The target is a NifB/NifX family molybdenum-iron cluster-binding protein from Bacteroidota, possibly a single domain of it: MKIAIAASENHVKSQVDPHFGRCDWYCFFDTDTKQIEFVENTFRHHIEKAGCEAVDFMSGTGINIAIAGRFGSKVVEAFRANKIQMIVPEKAKTIEEIINQIK

The starting binder is a nanobody, numbered sequentially along its chain: QVQLQESGGGLVQAGGSLRLSCAVSGSISSLYYMGWYRQAPGKQREFVASIFPRGYTGYRDSVKGRFTISRDNAKNTVYLQMNSLKPEDTAVYYCNALYPTPTPNRFFARYWGQGTQVTVSS

The predicted pose of the binder on its target:
Amino acid sequence: MKIAIAASENHVKSQVDPHFGRCDWYCFFDTDTKQIEFVENTFRHHIEKAGCEAVDFMSGTGINIAIAGRFGSKVVEAFRANKIQMIVPEKAKTIEEIINQIK
Amino acid sequence: QVQLQESGGGLVQAGGSLRLSCAVSGSISSLYYMGWYRQAPGKQREFVASIFPRGYTGYRDSVKGRFTISRDNAKNTVYLQMNSLKPEDTAVYYCNALYPTPTPNRFFARYWGQGTQVTVSS
């Protein structure tokens, strides 16, 4: 399965970011291949539709799950329409902690 | 494969203008998530501007109001109009393309141009 994680920095020891649409980075993780890739969230620099632009991008990447500390209501609507599950960690975690808990 | 070729860099005095171009060629003809980045000597590469498939644009704060990103889909070309240039804008400018296309081992494809030098003298 393919997972996108909101990240505060571009490394696995960084924190899961509290904001899906305004985080600095996204971490992409494939649970089958164990591939990890980071992409800067340039969507946060857009005045309009930052979260919706991010969802459009994410839908094209084939992810099944998005992880962040919080999702805005319009982002929630768009992820549900694209059948992408949203997970909010119970408490603050690093990207590495999330990855290790998913095998 | 996709290739990005930047042009339009050069030497200009402070307050001047330059227009950068990024020609996109290869097997992918669509301009998806395009952007400009820059790198000054001894510094990390930094985001400058982006233009996305639906035409929305974004800018780093220090260039807002001075720089304009645009594209011409018929020519597969992205532009960066740089006005009111300052010495701190001196850098190598790179075009970037990000294309969300999942393959067995990838979530997206990312391409960089070779860069074009912009030098702003005081």

The site spans two neighboring regions of the target. One is largely helical and includes T42, F43, H45, E53, D56, F57, G60 and T61, along with loop residue H46. The other is a strand surface carrying K2, F28, F29, D30, Q35, E37 and V39. The nanobody meets the first with Y33 in CDR1, framework residue F47, much of CDR2 and part of CDR3. The rest of its CDR3 contacts fall on the strands, including backbone hydrogen bonds from N105 and R106 to the target's Q35.

Every structure here, and every gain, loss or tie, is computed rather than measured. Each variant is built on and compared with the baseline, the best design up to that point.

## Variant 1: G58S

With G58S, computed binding goes down sharply. The binder's G58, in CDR2, sits at the edge of contact with the target's H45 and H46, and with serine there the complex cannot be modelled reliably. Glycine takes little room and permits unusual backbone angles, and either property may matter here.

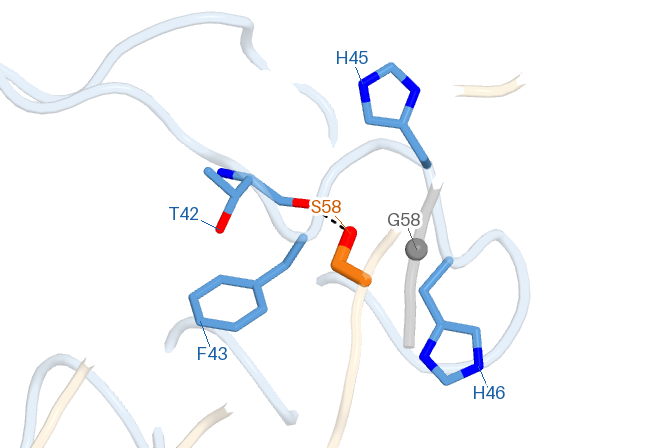
G58S beside target residues T42, F43, H45 and H46, with the old side chain in gray, the new one in orange and the target in blue. Only one of the repeated predictions is pictured each time, with dashes for its possible hydrogen bonds; the discussion ignores those that don't recur across predictions.

## Variant 2: Y33W/Y56R/G58E

The Y33W/Y56R/G58E variant is predicted to bind much more weakly. In the baseline, the binder's Y33 rests against target F43 and F57 and hydrogen-bonds to the F57 backbone, while its Y56 lies against target K49 and E53. The variant has no dependable placement. Losing G58 might be enough to explain that, so the other two mutations cannot be judged separately.

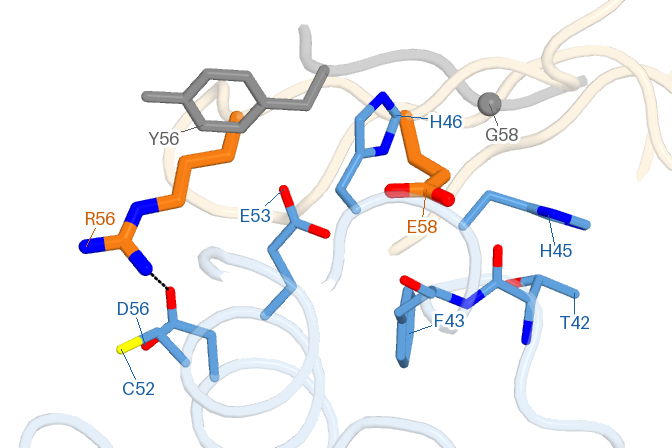
Y56R and G58E near target residues including H45, H46, E53 and D56.

## Variant 3: P100F

P100F sends computed binding far down. The binder's P100, in CDR3, nestles against target F57, G60 and T61, and the phenylalanine version finds no convincing fit. Proline is compact and restrains the backbone, so a large aromatic replacement may both crowd the helix and loosen the loop.

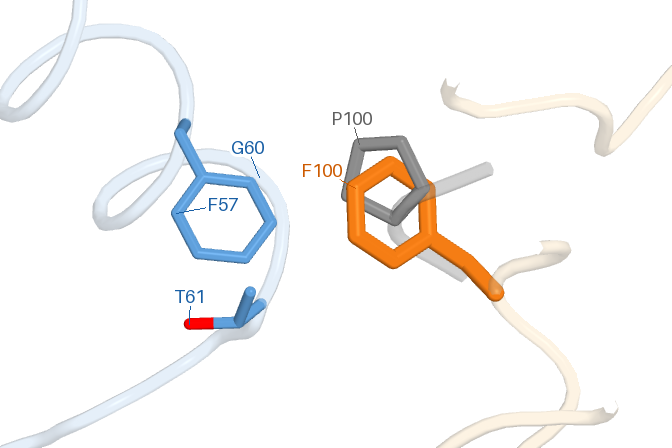
P100F with target residues F57, G60 and T61.

## Variant 4: P104Q

Computed binding is essentially unchanged by P104Q, and the baseline stays. This CDR3 proline only grazes target D30 and T33, and glutamine makes no lasting contact. The binder's L98 also loses its contact with target V39, at no evident cost. Unlike P100, this proline appears peripheral.

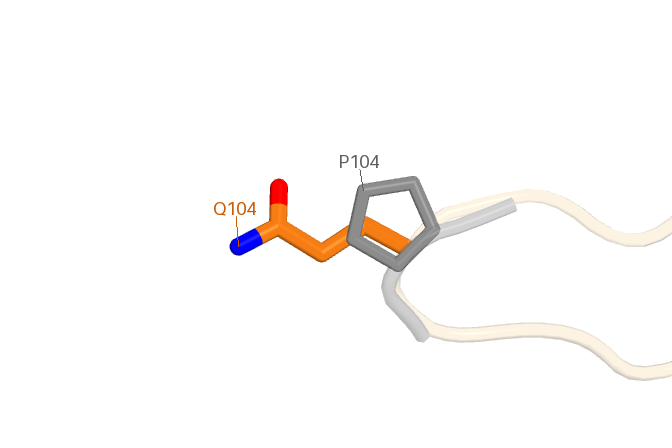
P104Q, with no target residue close enough to be drawn.

## Variant 5: S50R/R54K/T57N

For S50R/R54K/T57N, computed binding drops steeply. All three positions make polar contacts from CDR2: the S50 side chain and the T57 backbone hydrogen-bond to target H46, and R54 forms a salt bridge with target D56. No trustworthy complex emerges for the variant. Lysine retains the positive charge, which makes the serine-to-arginine jump a likelier culprit, though the variant does not isolate it.

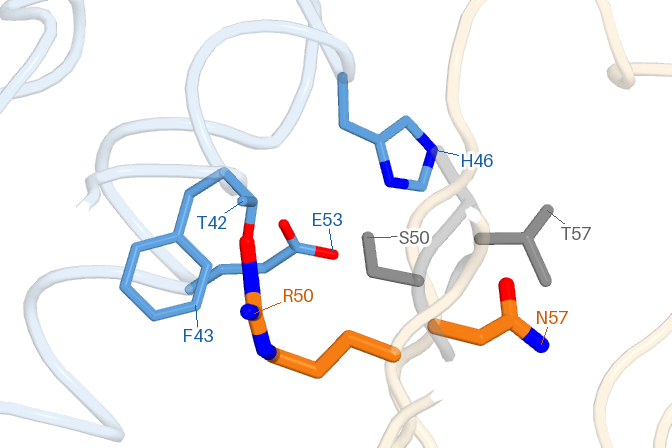
S50R and T57N with target residues T42, F43, H46 and E53.

## Variant 6: S50F

S50F alone is predicted to bind far more weakly. Phenylalanine cannot make the serine's hydrogen bond to target H46, and the nanobody's placement becomes uncertain. Both replacements tried here are much larger than serine, so crowding is as plausible a cause as the missing hydroxyl.

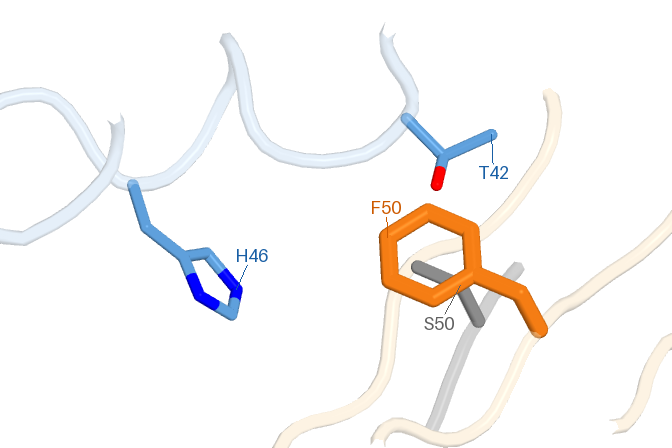
S50F beside target residues T42 and H46.

## Variant 7: F107L

When F107L is introduced, computed binding goes down a long way. The binder's F107, in CDR3, lies against target K2, F28, F29, D30 and E37 on the strands. Leucine is also hydrophobic, yet yields no reliable complex. The inference is that this surface needs the breadth and flatness of the ring.

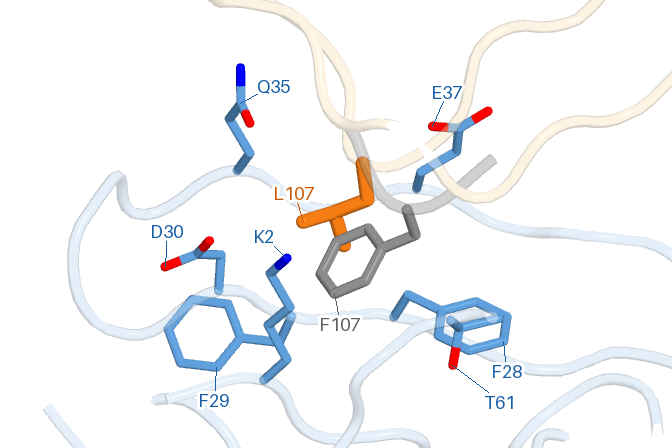
F107L among target residues K2, F28, F29, D30, Q35, E37 and T61.

## Variant 8: R54K/Y99K/P102T

R54K/Y99K/P102T is predicted to bind more tightly and becomes the baseline. The binder's K54 keeps the salt bridge to target D56, and CDR3 position 99 has no consistent target contact as either tyrosine or lysine. Nearby, P102 rested on target T61, whereas T102 lightly brushes K2, G60, T61 and G62. The binder's Y33 loses its hydrogen bond to the target's F57 backbone. These contacts do not explain the gain, and no single mutation can be credited.

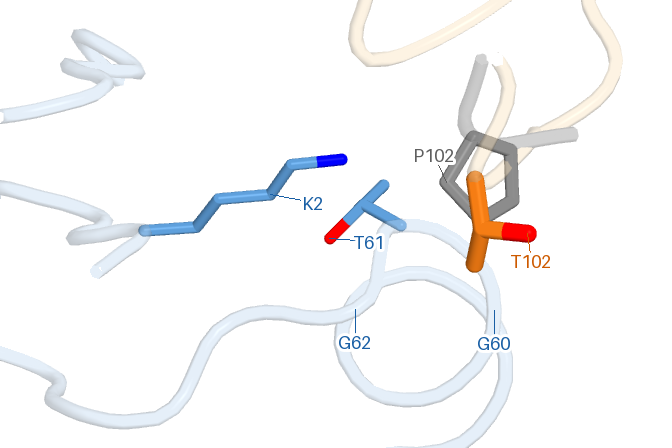
P102T near target residues K2, G60, T61 and G62.

## Variant 9: Y33F

Y33F brings a large fall in computed binding. The binder's Y33 lies against target F43 and F57, and although phenylalanine keeps the ring, the complex is no longer modelled with confidence. Only a hydroxyl has been removed, which suggests that it matters. Its hydrogen bond is already absent from this baseline, however, so the contacts leave the size of the loss unexplained.

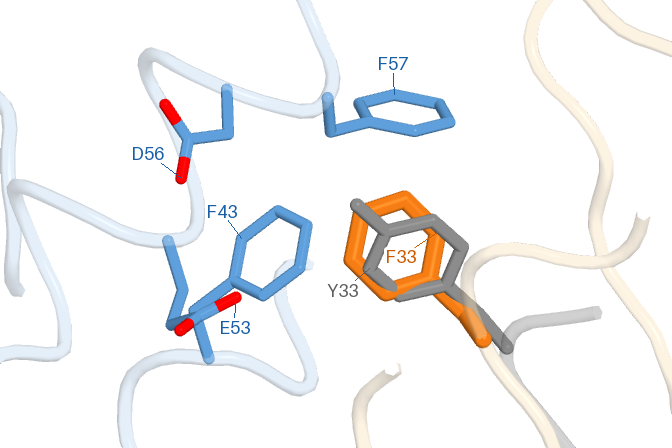
Y33F with target residues F43, E53, D56 and F57.

## Variant 10: T102Q

T102Q leaves computed binding about level and is not carried forward. Where the binder's threonine only skims the target, glutamine settles against G60, T61 and G62 and hydrogen-bonds to the G60 backbone. The cost of ordering and dehydrating a flexible polar side chain may offset these new contacts.

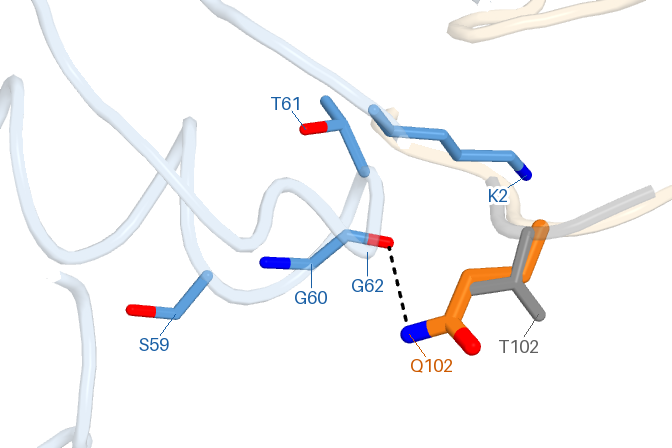
T102Q near target residues K2, S59, G60, T61 and G62.

## Variant 11: Y59K/F107Q/R110Y

Much weaker binding is predicted for Y59K/F107Q/R110Y. In the baseline, the binder's Y59 in CDR2 just reaches target H45. In CDR3, F107 covers the strands and makes a backbone hydrogen bond to target E37, while R110 hydrogen-bonds to the target's F38 backbone. The variant has no clear binding arrangement. Given F107L, losing the ring could suffice, leaving the other two mutations unresolved.

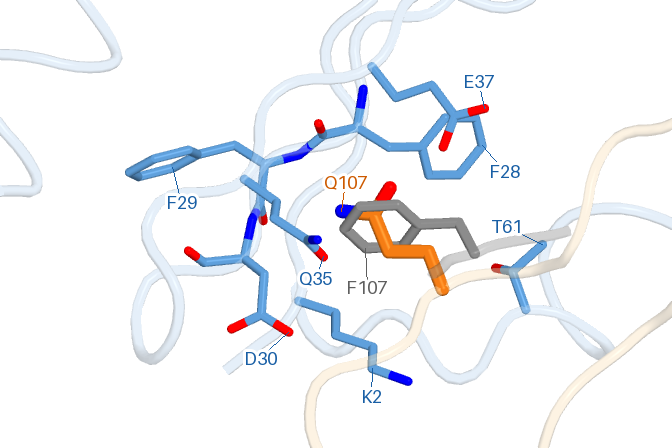
F107Q among target residues K2, F28, F29, D30, Q35, E37 and T61.

## Variant 12: G58Y/T102W/F107D

Computed binding goes down heavily with G58Y/T102W/F107D, and the predicted complex is unreliable. The binder's G58, which in this baseline makes a backbone hydrogen bond to target H46, gains a bulky ring. Aspartate at 107 would put negative charge near the target's acidic D30 and E37. With two sensitive positions changed, little can be learned about tryptophan at the lightly engaged position 102.

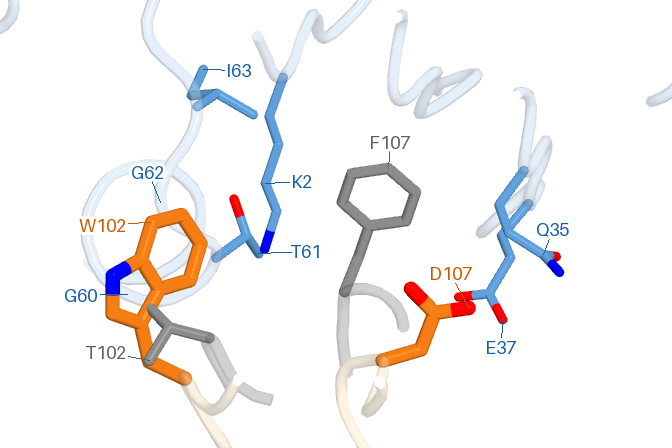
T102W and F107D laid onto the earlier design's pose, near target residues including K2, E37 and T61.

## Variant 13: F107K

The F107K variant is predicted to bind far more weakly. Lysine might in principle pair with target D30 or E37, but no credible complex forms in the model. Leucine, glutamine, aspartate and lysine all lack the ring that lay against target F28 and its neighbors, pointing to aromatic shape as the likely requirement.

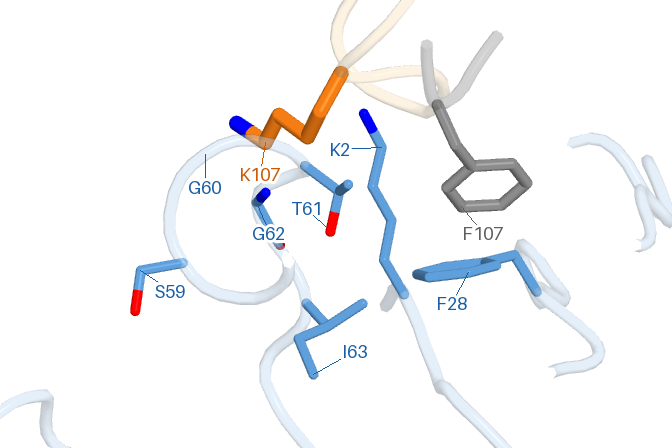
F107K laid onto the earlier design's pose, near target residues including K2, F28 and T61.

## Variant 14: T102S

With T102S, computed binding holds about steady, and threonine stays in the baseline. Serine makes the same glancing contacts with target K2, G60, T61 and G62. Threonine's extra methyl group apparently adds little, consistent with a position that accepts several polar residues.

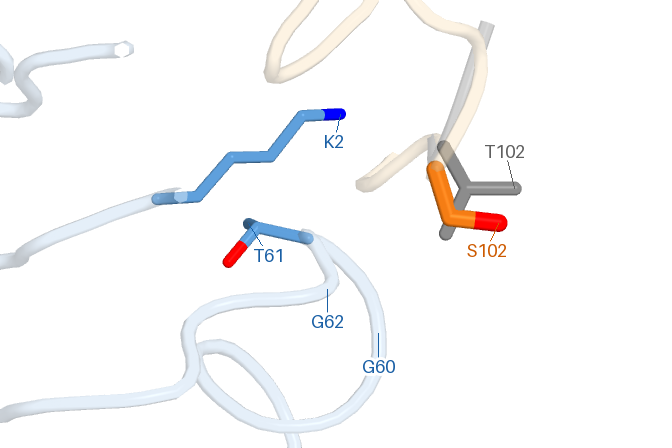
T102S near target residues K2, G60, T61 and G62.

## Variant 15: G58R

G58R lowers computed binding greatly. The baseline's glycine holds a backbone hydrogen bond to target H46, while the arginine variant cannot be placed with any certainty. Small, acidic, aromatic and basic replacements have now all appeared in much weaker predictions, serine and arginine on their own. This CDR2 position probably needs to have no side chain.

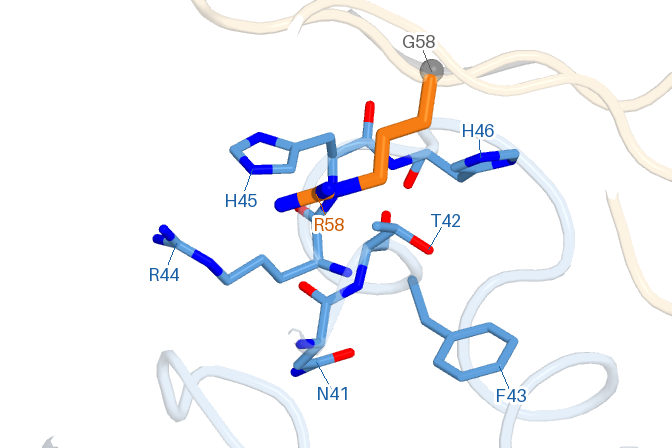
G58R laid onto the earlier design's pose, beside target residues N41 through H46.

## Variant 16: F52T

F52T is predicted to bind much more tightly and becomes the baseline. The binder's F52, in CDR2, lay against target F43, H46 and E53. Threonine gives up H46, keeps the other two and adds a hydrogen bond to E53. Elsewhere, the binder's Y33 regains its hydrogen bond to the target's F57 backbone, while the binder's T57 loses its backbone bond to H46. A hydroxyl plausibly suits the E53 carboxylate better than a nonpolar ring does, and the smaller residue may let its neighbors settle more favorably.

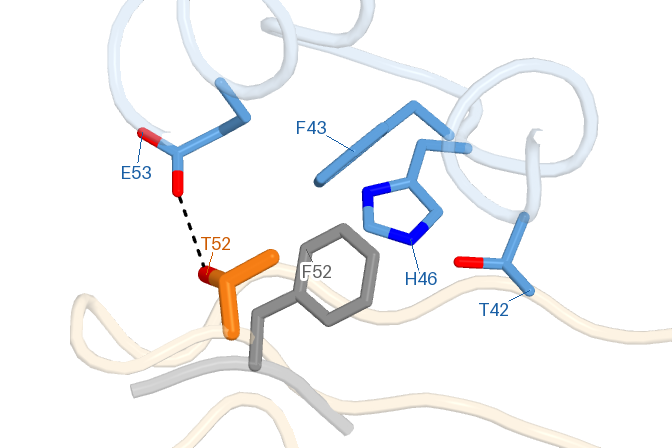
F52T with target residues T42, F43, H46 and E53.

## Variant 17: L98I

Computed binding goes up with L98I, which is carried forward. Leucine and isoleucine both rest against target F57, so the visible changes lie elsewhere in CDR3. The binder's T102 and F108 now press against target T61, and its R110 forms a salt bridge with target E37. Isoleucine branches closer to the backbone and may hold the loop in a better-fitting shape.

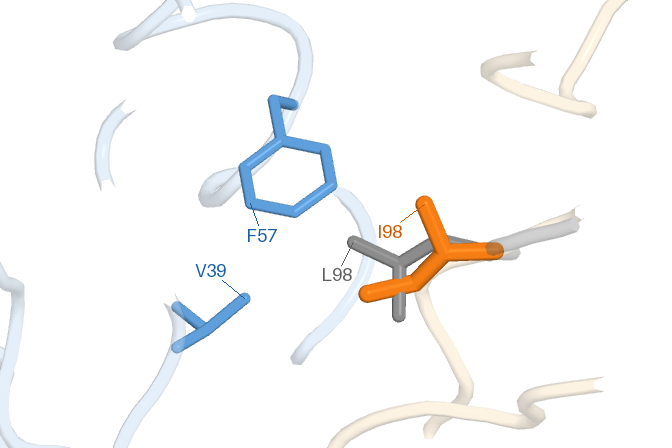
L98I beside target residues V39 and F57.

## Variant 18: T101I

T101I makes no appreciable difference to computed binding and is not kept. Either side chain at this CDR3 position only brushes target G60 and T61. The binder's T102 gains a backbone hydrogen bond to target K2, and its R110 gains contact with target E37, without a net benefit. Isoleucine probably has too little surface to bury here.

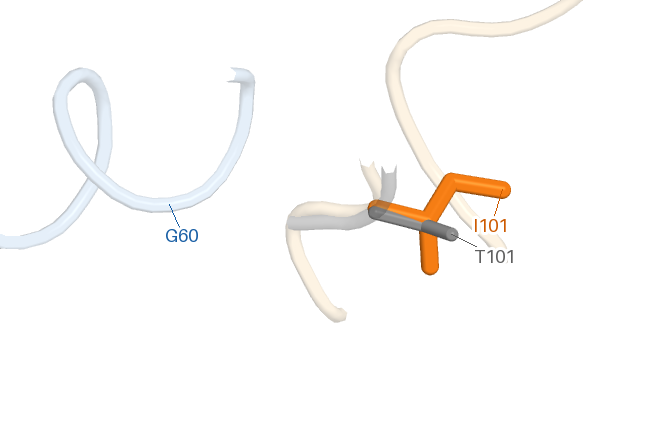
T101I near target residue G60.

## What the predictions favor

The best design is variant 17, which carries F52T/R54K/L98I/Y99K/P102T. It has a confidently modelled interface and is predicted to bind much more tightly than the starting nanobody.

Its sequence is: QVQLQESGGGLVQAGGSLRLSCAVSGSISSLYYMGWYRQAPGKQREFVASITPKGYTGYRDSVKGRFTISRDNAKNTVYLQMNSLKPEDTAVYYCNAIKPTTTPNRFFARYWGQGTQVTVSS

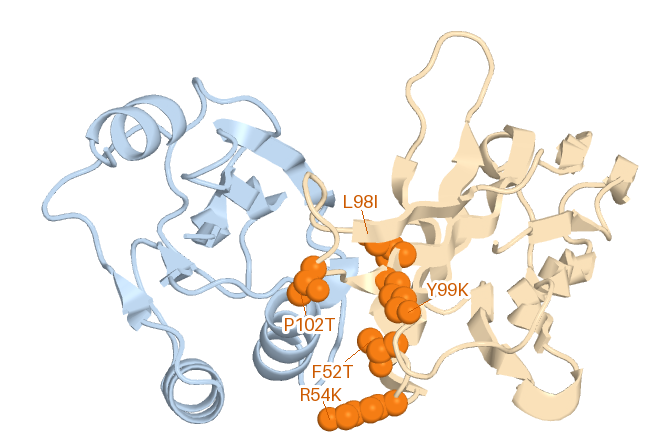
The final complex, with the target in pale blue, the binder in pale orange and side chains that differ from the start as orange spheres.

On the target's strands, the predictions favor an aromatic ring at binder position 107, with F108 alongside covering target F28, V39, F57 and T61. Backbone hydrogen bonds to target Q35 and E37 and the salt bridge from binder R110 complete that side, though their separate contributions are untested.

Around the target's F57, they favor tyrosine at binder position 33, isoleucine over leucine at 98 and a compact proline at 100. Near the target's H46 and E53, they favor small CDR2 residues: serine at 50, threonine at 52 and glycine at 58. Either lysine or arginine at binder position 54 can pair with target D56. Positions 101, 102 and 104 tolerate some variation, but extra contacts from changes there bring no clear predicted gain on their own.

The changes to avoid are a side chain at binder position 58, bulk at 50 or 100, removal of the Y33 hydroxyl and loss of the ring at 107.